Researcher: The target is phosphopantetheine adenylyltransferase from Bacteroidales: MKERRIGVYAGSFDPFTIGHANIVRRALEVVDELHIVLGHNIQKHSFHTVDDRLEDIRGLYADNPRIVVVSHQGIIAQYASQHDAILIRGLRNVADLESERAMAEVNKERFGVETFCLFSESKYSYVSSSLVRELAAFGEDYSEYIPKREEIYGY

The starting design is a 64-residue minibinder: MPRPIKPFTPEFLDIIFGNPGLLAHYLEPGEDDILEAAKSDDPAVRAAAKERFLELDREQLARQ

Where does it sit?

Modeller: It lies along the target helix running through Ser99, Met103, Val106, Asn107, Arg110 and Phe111, and reaches a target loop at Gln73 to Ile75. The binder contacts this site through its opening loop, first two helices, the loop after them and Asp57. Every structure and binding effect here is computed, not measured.

Researcher: Are the binder mutations Tyr26Lys and Gln60Tyr likely to make it stickier?

Modeller: No, likely far less sticky. Tyr26, in the second helix, rests against target Val106 and Phe111 and hydrogen-bonds to Asn107, while Gln60, in the fourth, only grazes the target. The variant has no reliable predicted placement. Trading a ring for a flexible, charged chain beside hydrophobic residues is the plausible cause.

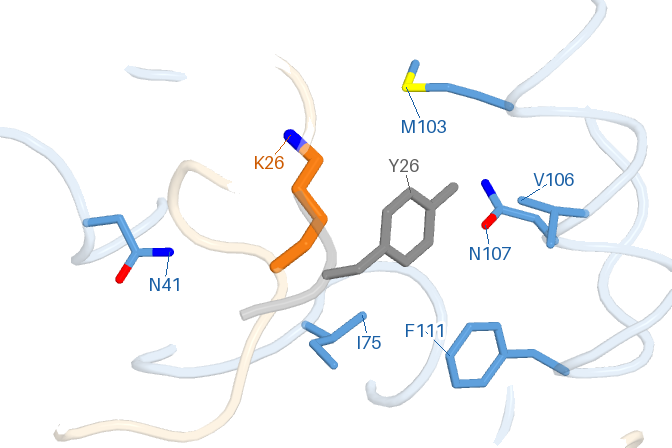
Tyr26Lys overlaid on the earlier pose near target Val106, Asn107 and Phe111, with the old side chain gray, the new one orange and target residues blue. Here and below, any dashes link polar atoms that lie close in one sampled model; the text counts only contacts that most of the models share.

Researcher: Is binding worse after Arg3Leu, Phe8Ile and Tyr26Met than in the running best?

Modeller: Yes, it is predicted to be much worse. In the opening loop, Arg3 hydrogen-bonds to the backbone of target Gly112, and Phe8 covers target Val106 and Arg110. The mutations remove two rings and two hydrogen-bonding side chains at once. No dependable pose emerges, and the blame cannot be divided.

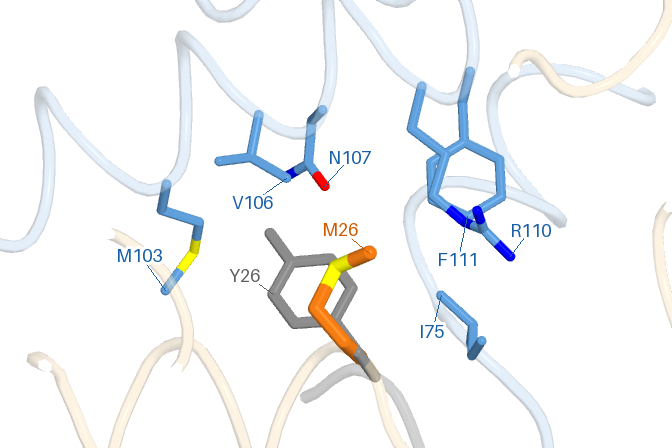
Tyr26Met beside target Val106, Asn107 and Phe111.

Researcher: What is your best estimate for Phe12Tyr with Tyr26His?

Modeller: They weaken binding, by this estimate. In the first helix, Tyr12 keeps target Val106, gives up Ala102, reaches Glu109 and hydrogen-bonds to Glu105. His26 only skims the patch tyrosine filled and lacks the bond to target Asn107, while binder Leu22 loses target Ser99. The smaller ring probably costs more than the new bond returns.

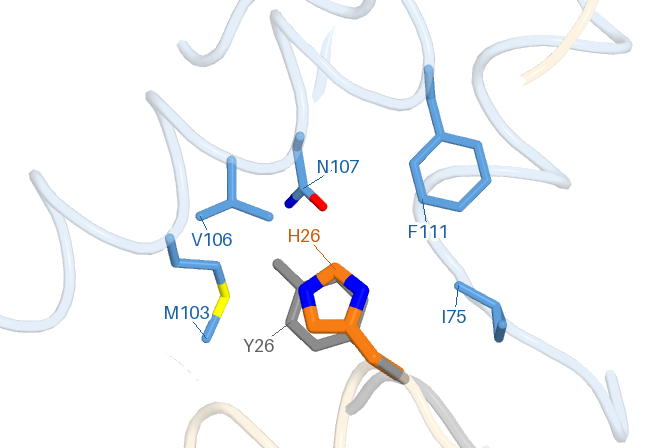
Tyr26His near target Ile75, Val106, Asn107 and Phe111.

Researcher: Consider Met1Glu, Tyr26Ala and Glu28Thr. Do they raise, lower or preserve binding?

Modeller: They lower predicted binding sharply, and the model cannot place the variant with confidence. Met1 has no lasting contact to lose, but Glu28, in the loop after the second helix, leans on target Ile75. Alanine strips position 26 to a methyl group, presumably leaving the ring's space empty.

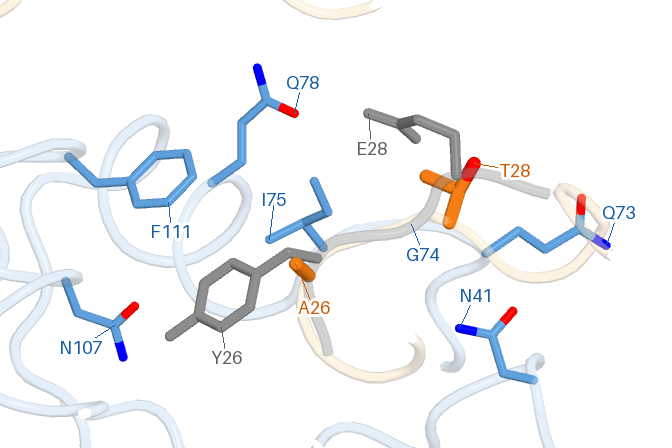
Tyr26Ala and Glu28Thr overlaid on the earlier pose near target Ile75, Asn107 and Phe111.

Researcher: Are Lys6Met and Pro29Gln likely to make the binder stickier?

Modeller: No, likely far less sticky, with no trustworthy pose. Lys6 hydrogen-bonds to target Arg110 through its backbone, which methionine could also do. Pro29 lies against target Gln73 and Gly74, and its rigid ring may hold that binder loop in shape. The contacts alone do not explain so large a drop.

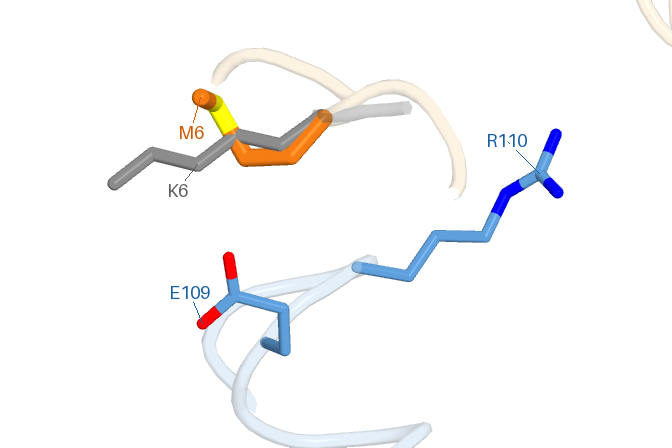
Lys6Met beside target Glu109 and Arg110.

Researcher: Do Ile5Asp, Tyr26Lys and Leu27Phe leave it worse than the running best?

Modeller: Yes, far worse in the prediction, and its placement is uncertain. Ile5 nestles against target Arg110 and Phe111, where a short, charged aspartate offers little hydrophobic surface. Leu27 only brushes target Ile75, and a ring there does not rescue this variant, which also lacks Tyr26.

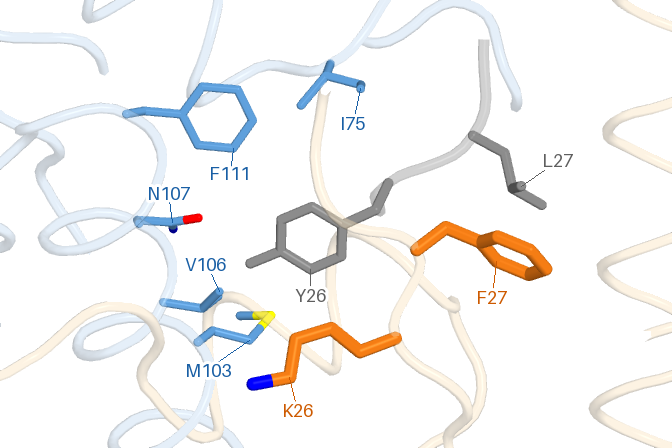
Tyr26Lys and Leu27Phe overlaid on the earlier pose near target Ile75, Val106 and Phe111.

Researcher: Would you estimate that Thr9Met and Tyr26Ile strengthen, weaken or preserve binding?

Modeller: Weaken it, by this estimate. Position 9 goes from no stable contact to grazing target Glu109. Ile26 just reaches target Ile75 and Val106, losing Phe111 and the Asn107 bond. The binder's first helix gains some packing, while its Leu22 loses target Ser99. Hydrophobicity alone seems not to replace tyrosine's reach and hydroxyl.

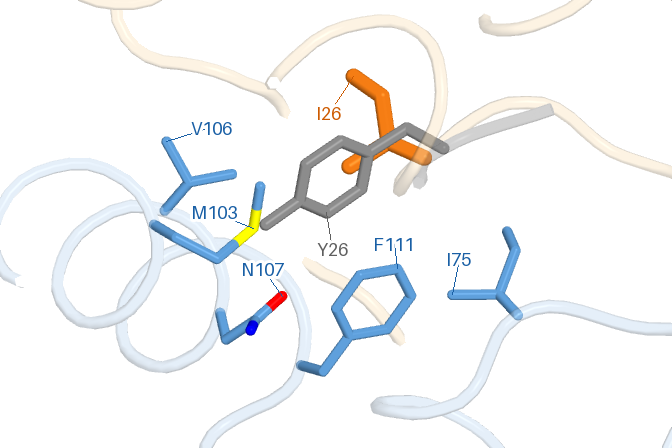
Tyr26Ile near target Ile75, Val106, Asn107 and Phe111.

Researcher: Consider Leu22Ile, Asp32Ala and Gln60Val. What happens to binding?

Modeller: They raise it in the prediction, and all three enter the running best. Ile22 keeps leucine's contacts with target Ser99 and Met103, and Val60 stays peripheral. In the third helix, Ala32 settles against target Ile42, a hydrophobic partner aspartate did not engage. Binder Phe12 also gains target Glu105 and Glu109, and binder Tyr26 bonds to the backbone of target Met103. Alanine is an appealing explanation, but its effect is not isolated.

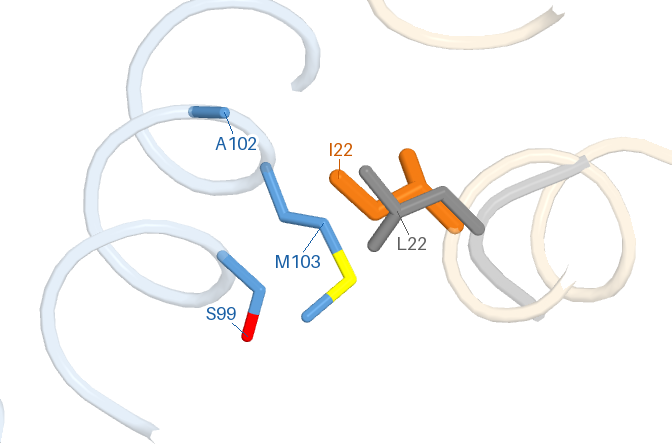
Leu22Ile beside target Ser99, Ala102 and Met103.

Researcher: Are Ile15Leu, Ile16Phe and Leu56Ala likely to make it stickier?

Modeller: Yes, likely stickier, and this becomes the running best. Both first-helix isoleucines make only glancing contact, whereas Leu15 sits against target Ala102 and Phe16 against target Val106. Their longer reach probably covers this hydrophobic face better. Position 56 has no stable target contact either way. The gain comes despite binder Tyr26 losing its new backbone bond and binder Glu28 slipping off target Ile75.

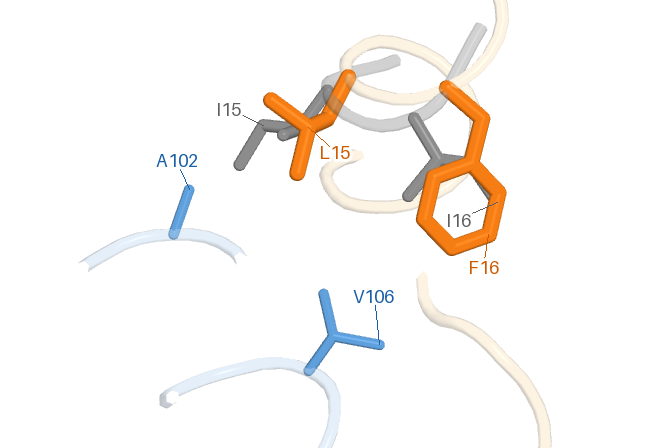
Ile15Leu and Ile16Phe beside target Ala102 and Val106.

Researcher: Is it a worse binder after Lys6Asp and Tyr26Val?

Modeller: Yes, it is expected to bind far worse, and no convincing pose is found. Valine is too short to reproduce tyrosine's spread across target Val106, Asn107 and Phe111, and its side chain cannot hydrogen-bond. Aspartate reverses the charge at position 6, near target Glu109, which might also contribute.

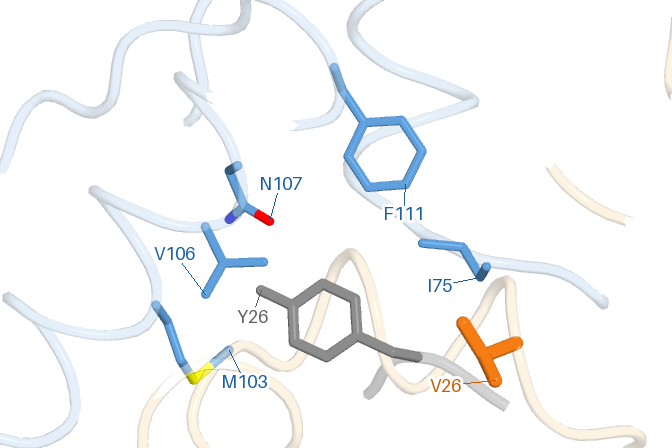
Tyr26Val overlaid on the earlier pose near target Val106, Asn107 and Phe111.

Researcher: Could you estimate the effect of Pro4Lys with Phe12His?

Modeller: They strengthen binding, by this estimate, and both join the running best. Position 4 has no lasting target contact before or after. His12 gives up target Glu105 but still lies against Val106 and Glu109, and adds a hydrogen bond to Glu109. A polar ring plausibly suits this border between hydrophobic and acidic surface, though Lys4 could help indirectly.

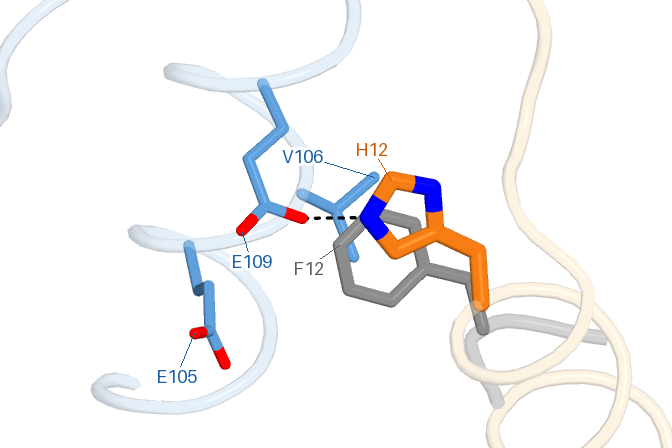
Phe12His beside target Glu105, Val106 and Glu109.

Researcher: Consider Tyr26Glu and Leu27Met. Do they raise, lower or preserve binding?

Modeller: They lower it greatly in the model. Glu26 retains target Val106 but loses Asn107 and Phe111, and puts a charge beside hydrophobic surface. Leu27 rests on target Ile42 in the running best, whereas Met27 only skims target Ile75. Binder Pro29 picks up target Gly74, apparently small compensation.

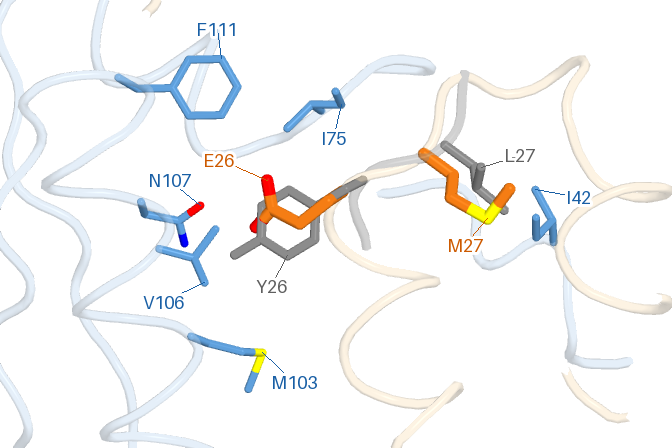
Tyr26Glu and Leu27Met near target Ile42, Ile75, Val106 and Asn107.

Researcher: Are Phe8Leu, His12Thr and Ala32Ile likely to make it stickier?

Modeller: No, likely less sticky. Leu8 keeps target Arg110 but loses Val106. Thr12 keeps target Val106 but loses Glu109, hydrogen bond included. Ile32 meets target Ile42 as alanine does. Both replacements for the rings seem too short to span two partners.

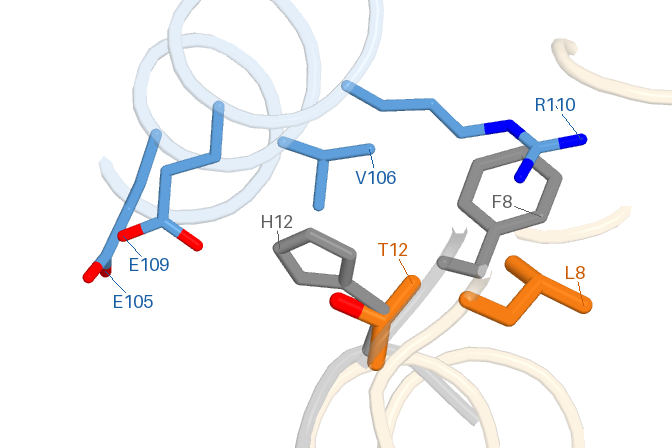
His12Thr and Phe8Leu near target Val106, Glu109 and Arg110.

Researcher: Do Phe8Tyr, Leu27Tyr and Lys39Glu make it worse than the running best?

Modeller: Yes, it is predicted to bind worse. Tyr8 keeps phenylalanine's partners. Tyr27 leaves target Ile42 to lie against and hydrogen-bond with target Asn41. In the third helix, position 39 loses its faint touch on target Gln43, Ala32 loses target Ile42, and Leu35 loses target Gln43. That lost packing may outweigh the new bonds and binder Pro29's added contact with target Gly74.

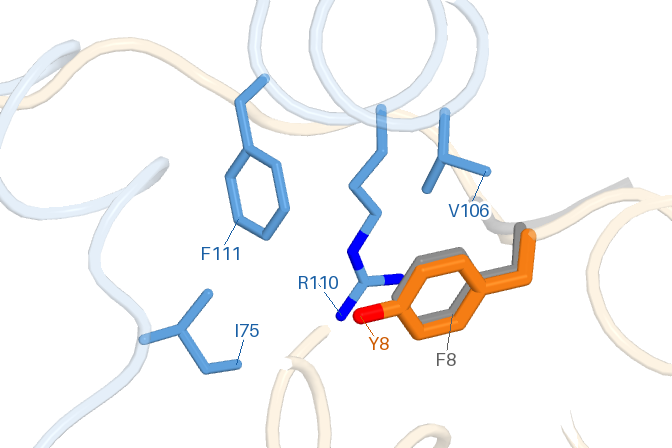
Phe8Tyr beside target Val106, Arg110 and Phe111.

Researcher: What is your estimate for Glu28Asp, Ala32Lys and Leu61Tyr?

Modeller: They weaken binding, by this estimate. Glu28 is back against target Ile75 in the running best, and the shorter aspartate only grazes target Ile42 and Gly74. Lys32 still meets target Ile42 but brings a charge near it. Tyr61 loses leucine's marginal contact with target Arg110. Any of these could contribute.

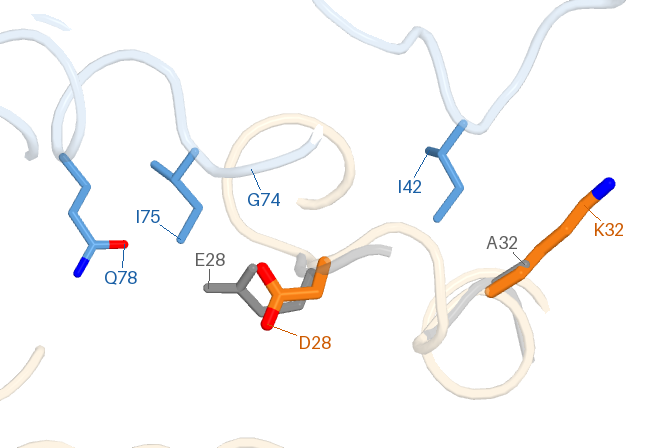
Glu28Asp and Ala32Lys near target Ile42, Gly74 and Ile75.

Researcher: Consider Arg3Tyr, Glu28Tyr and Glu36Asp. How does binding respond?

Modeller: They roughly preserve predicted binding, and the running best stays as it is. Arg3, which now forms a salt bridge with target Asp84 alongside its Gly112 bond, gives way to a ring lying on target Phe111 and Gly112. Tyr28 keeps target Ile75, adds Gly74 and hydrogen-bonds to Gln78. Position 36 stays out of steady contact. Gains and losses may cancel.

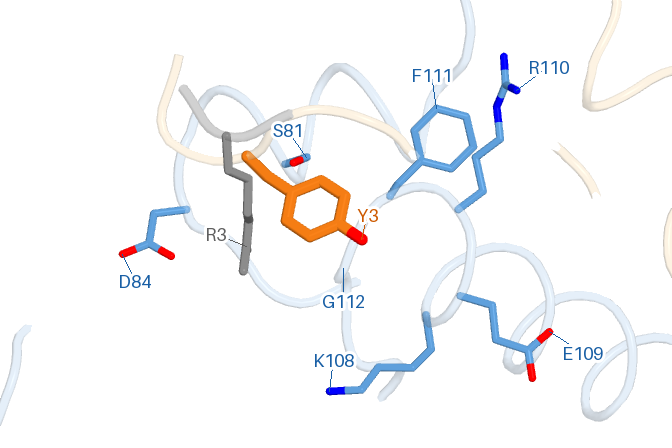
Arg3Tyr near target Asp84, Phe111 and Gly112.

Researcher: Are Ile5Lys and Pro29Lys likely to make it stickier?

Modeller: No, likely less sticky. Lys5 still lies along target Arg110 and Phe111 and adds a hydrogen bond to Gln78. Lys29 trades packing on target Gln73 for a hydrogen bond to it. The contacts do not readily explain the decline. A positive charge beside target Arg110, or a looser binder loop without proline, could be responsible.

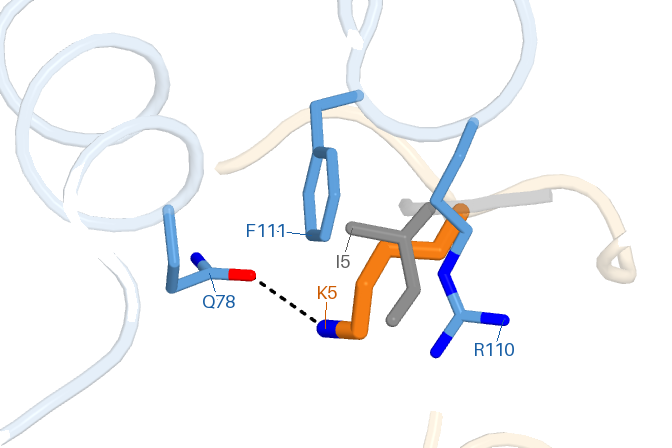
Ile5Lys beside target Gln78, Arg110 and Phe111.

Researcher: Which design comes out best overall?

Modeller: The one carrying Pro4Lys, Phe12His, Ile15Leu, Ile16Phe, Leu22Ile, Asp32Ala, Leu56Ala and Gln60Val. It is predicted to bind far better than the start, with a confidently modelled interface.

Its sequence is: MPRKIKPFTPEHLDLFFGNPGILAHYLEPGEADILEAAKSDDPAVRAAAKERFLEADREVLARQ

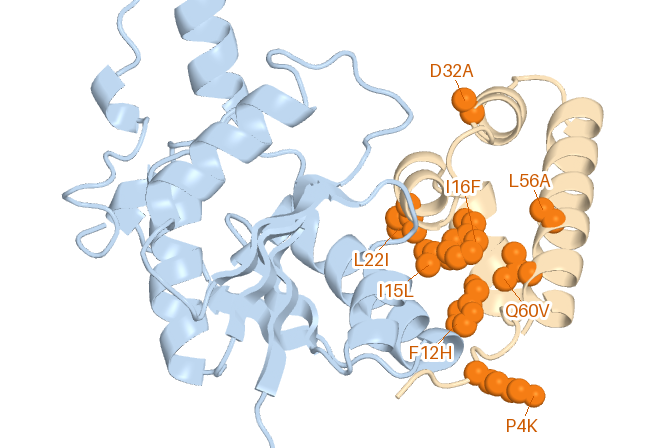
The whole final complex, with the target pale blue, the binder pale orange and side chains that differ from the start as orange spheres.

Researcher: What does this target want from a binder?

Modeller: The predictions favor tyrosine at binder position 26, spanning target Val106 and Phe111 and bonding to Asn107. Every step replacing it fares worse, though each includes other mutations. Around it, they favor hydrophobic cover of the target helix from binder Phe8, Leu15, Phe16 and Ile22, with a polar ring, His12, facing target Glu109.

Target Arg110 is held by binder Ile5, the backbone of Lys6 and a salt bridge from Asp57. On the other flank, the favored design sets binder Leu27 and Ala32 against target Ile42, Leu35 against Gln43, and Pro29 against Gln73. Binder positions 3 and 28 appear to accept tyrosine, at least together.

The predictions argue against shortening the side chains at 8, 12 and 26, putting charge at 5 or 26, replacing Pro29, or giving up snug packing merely to add hydrogen bonds.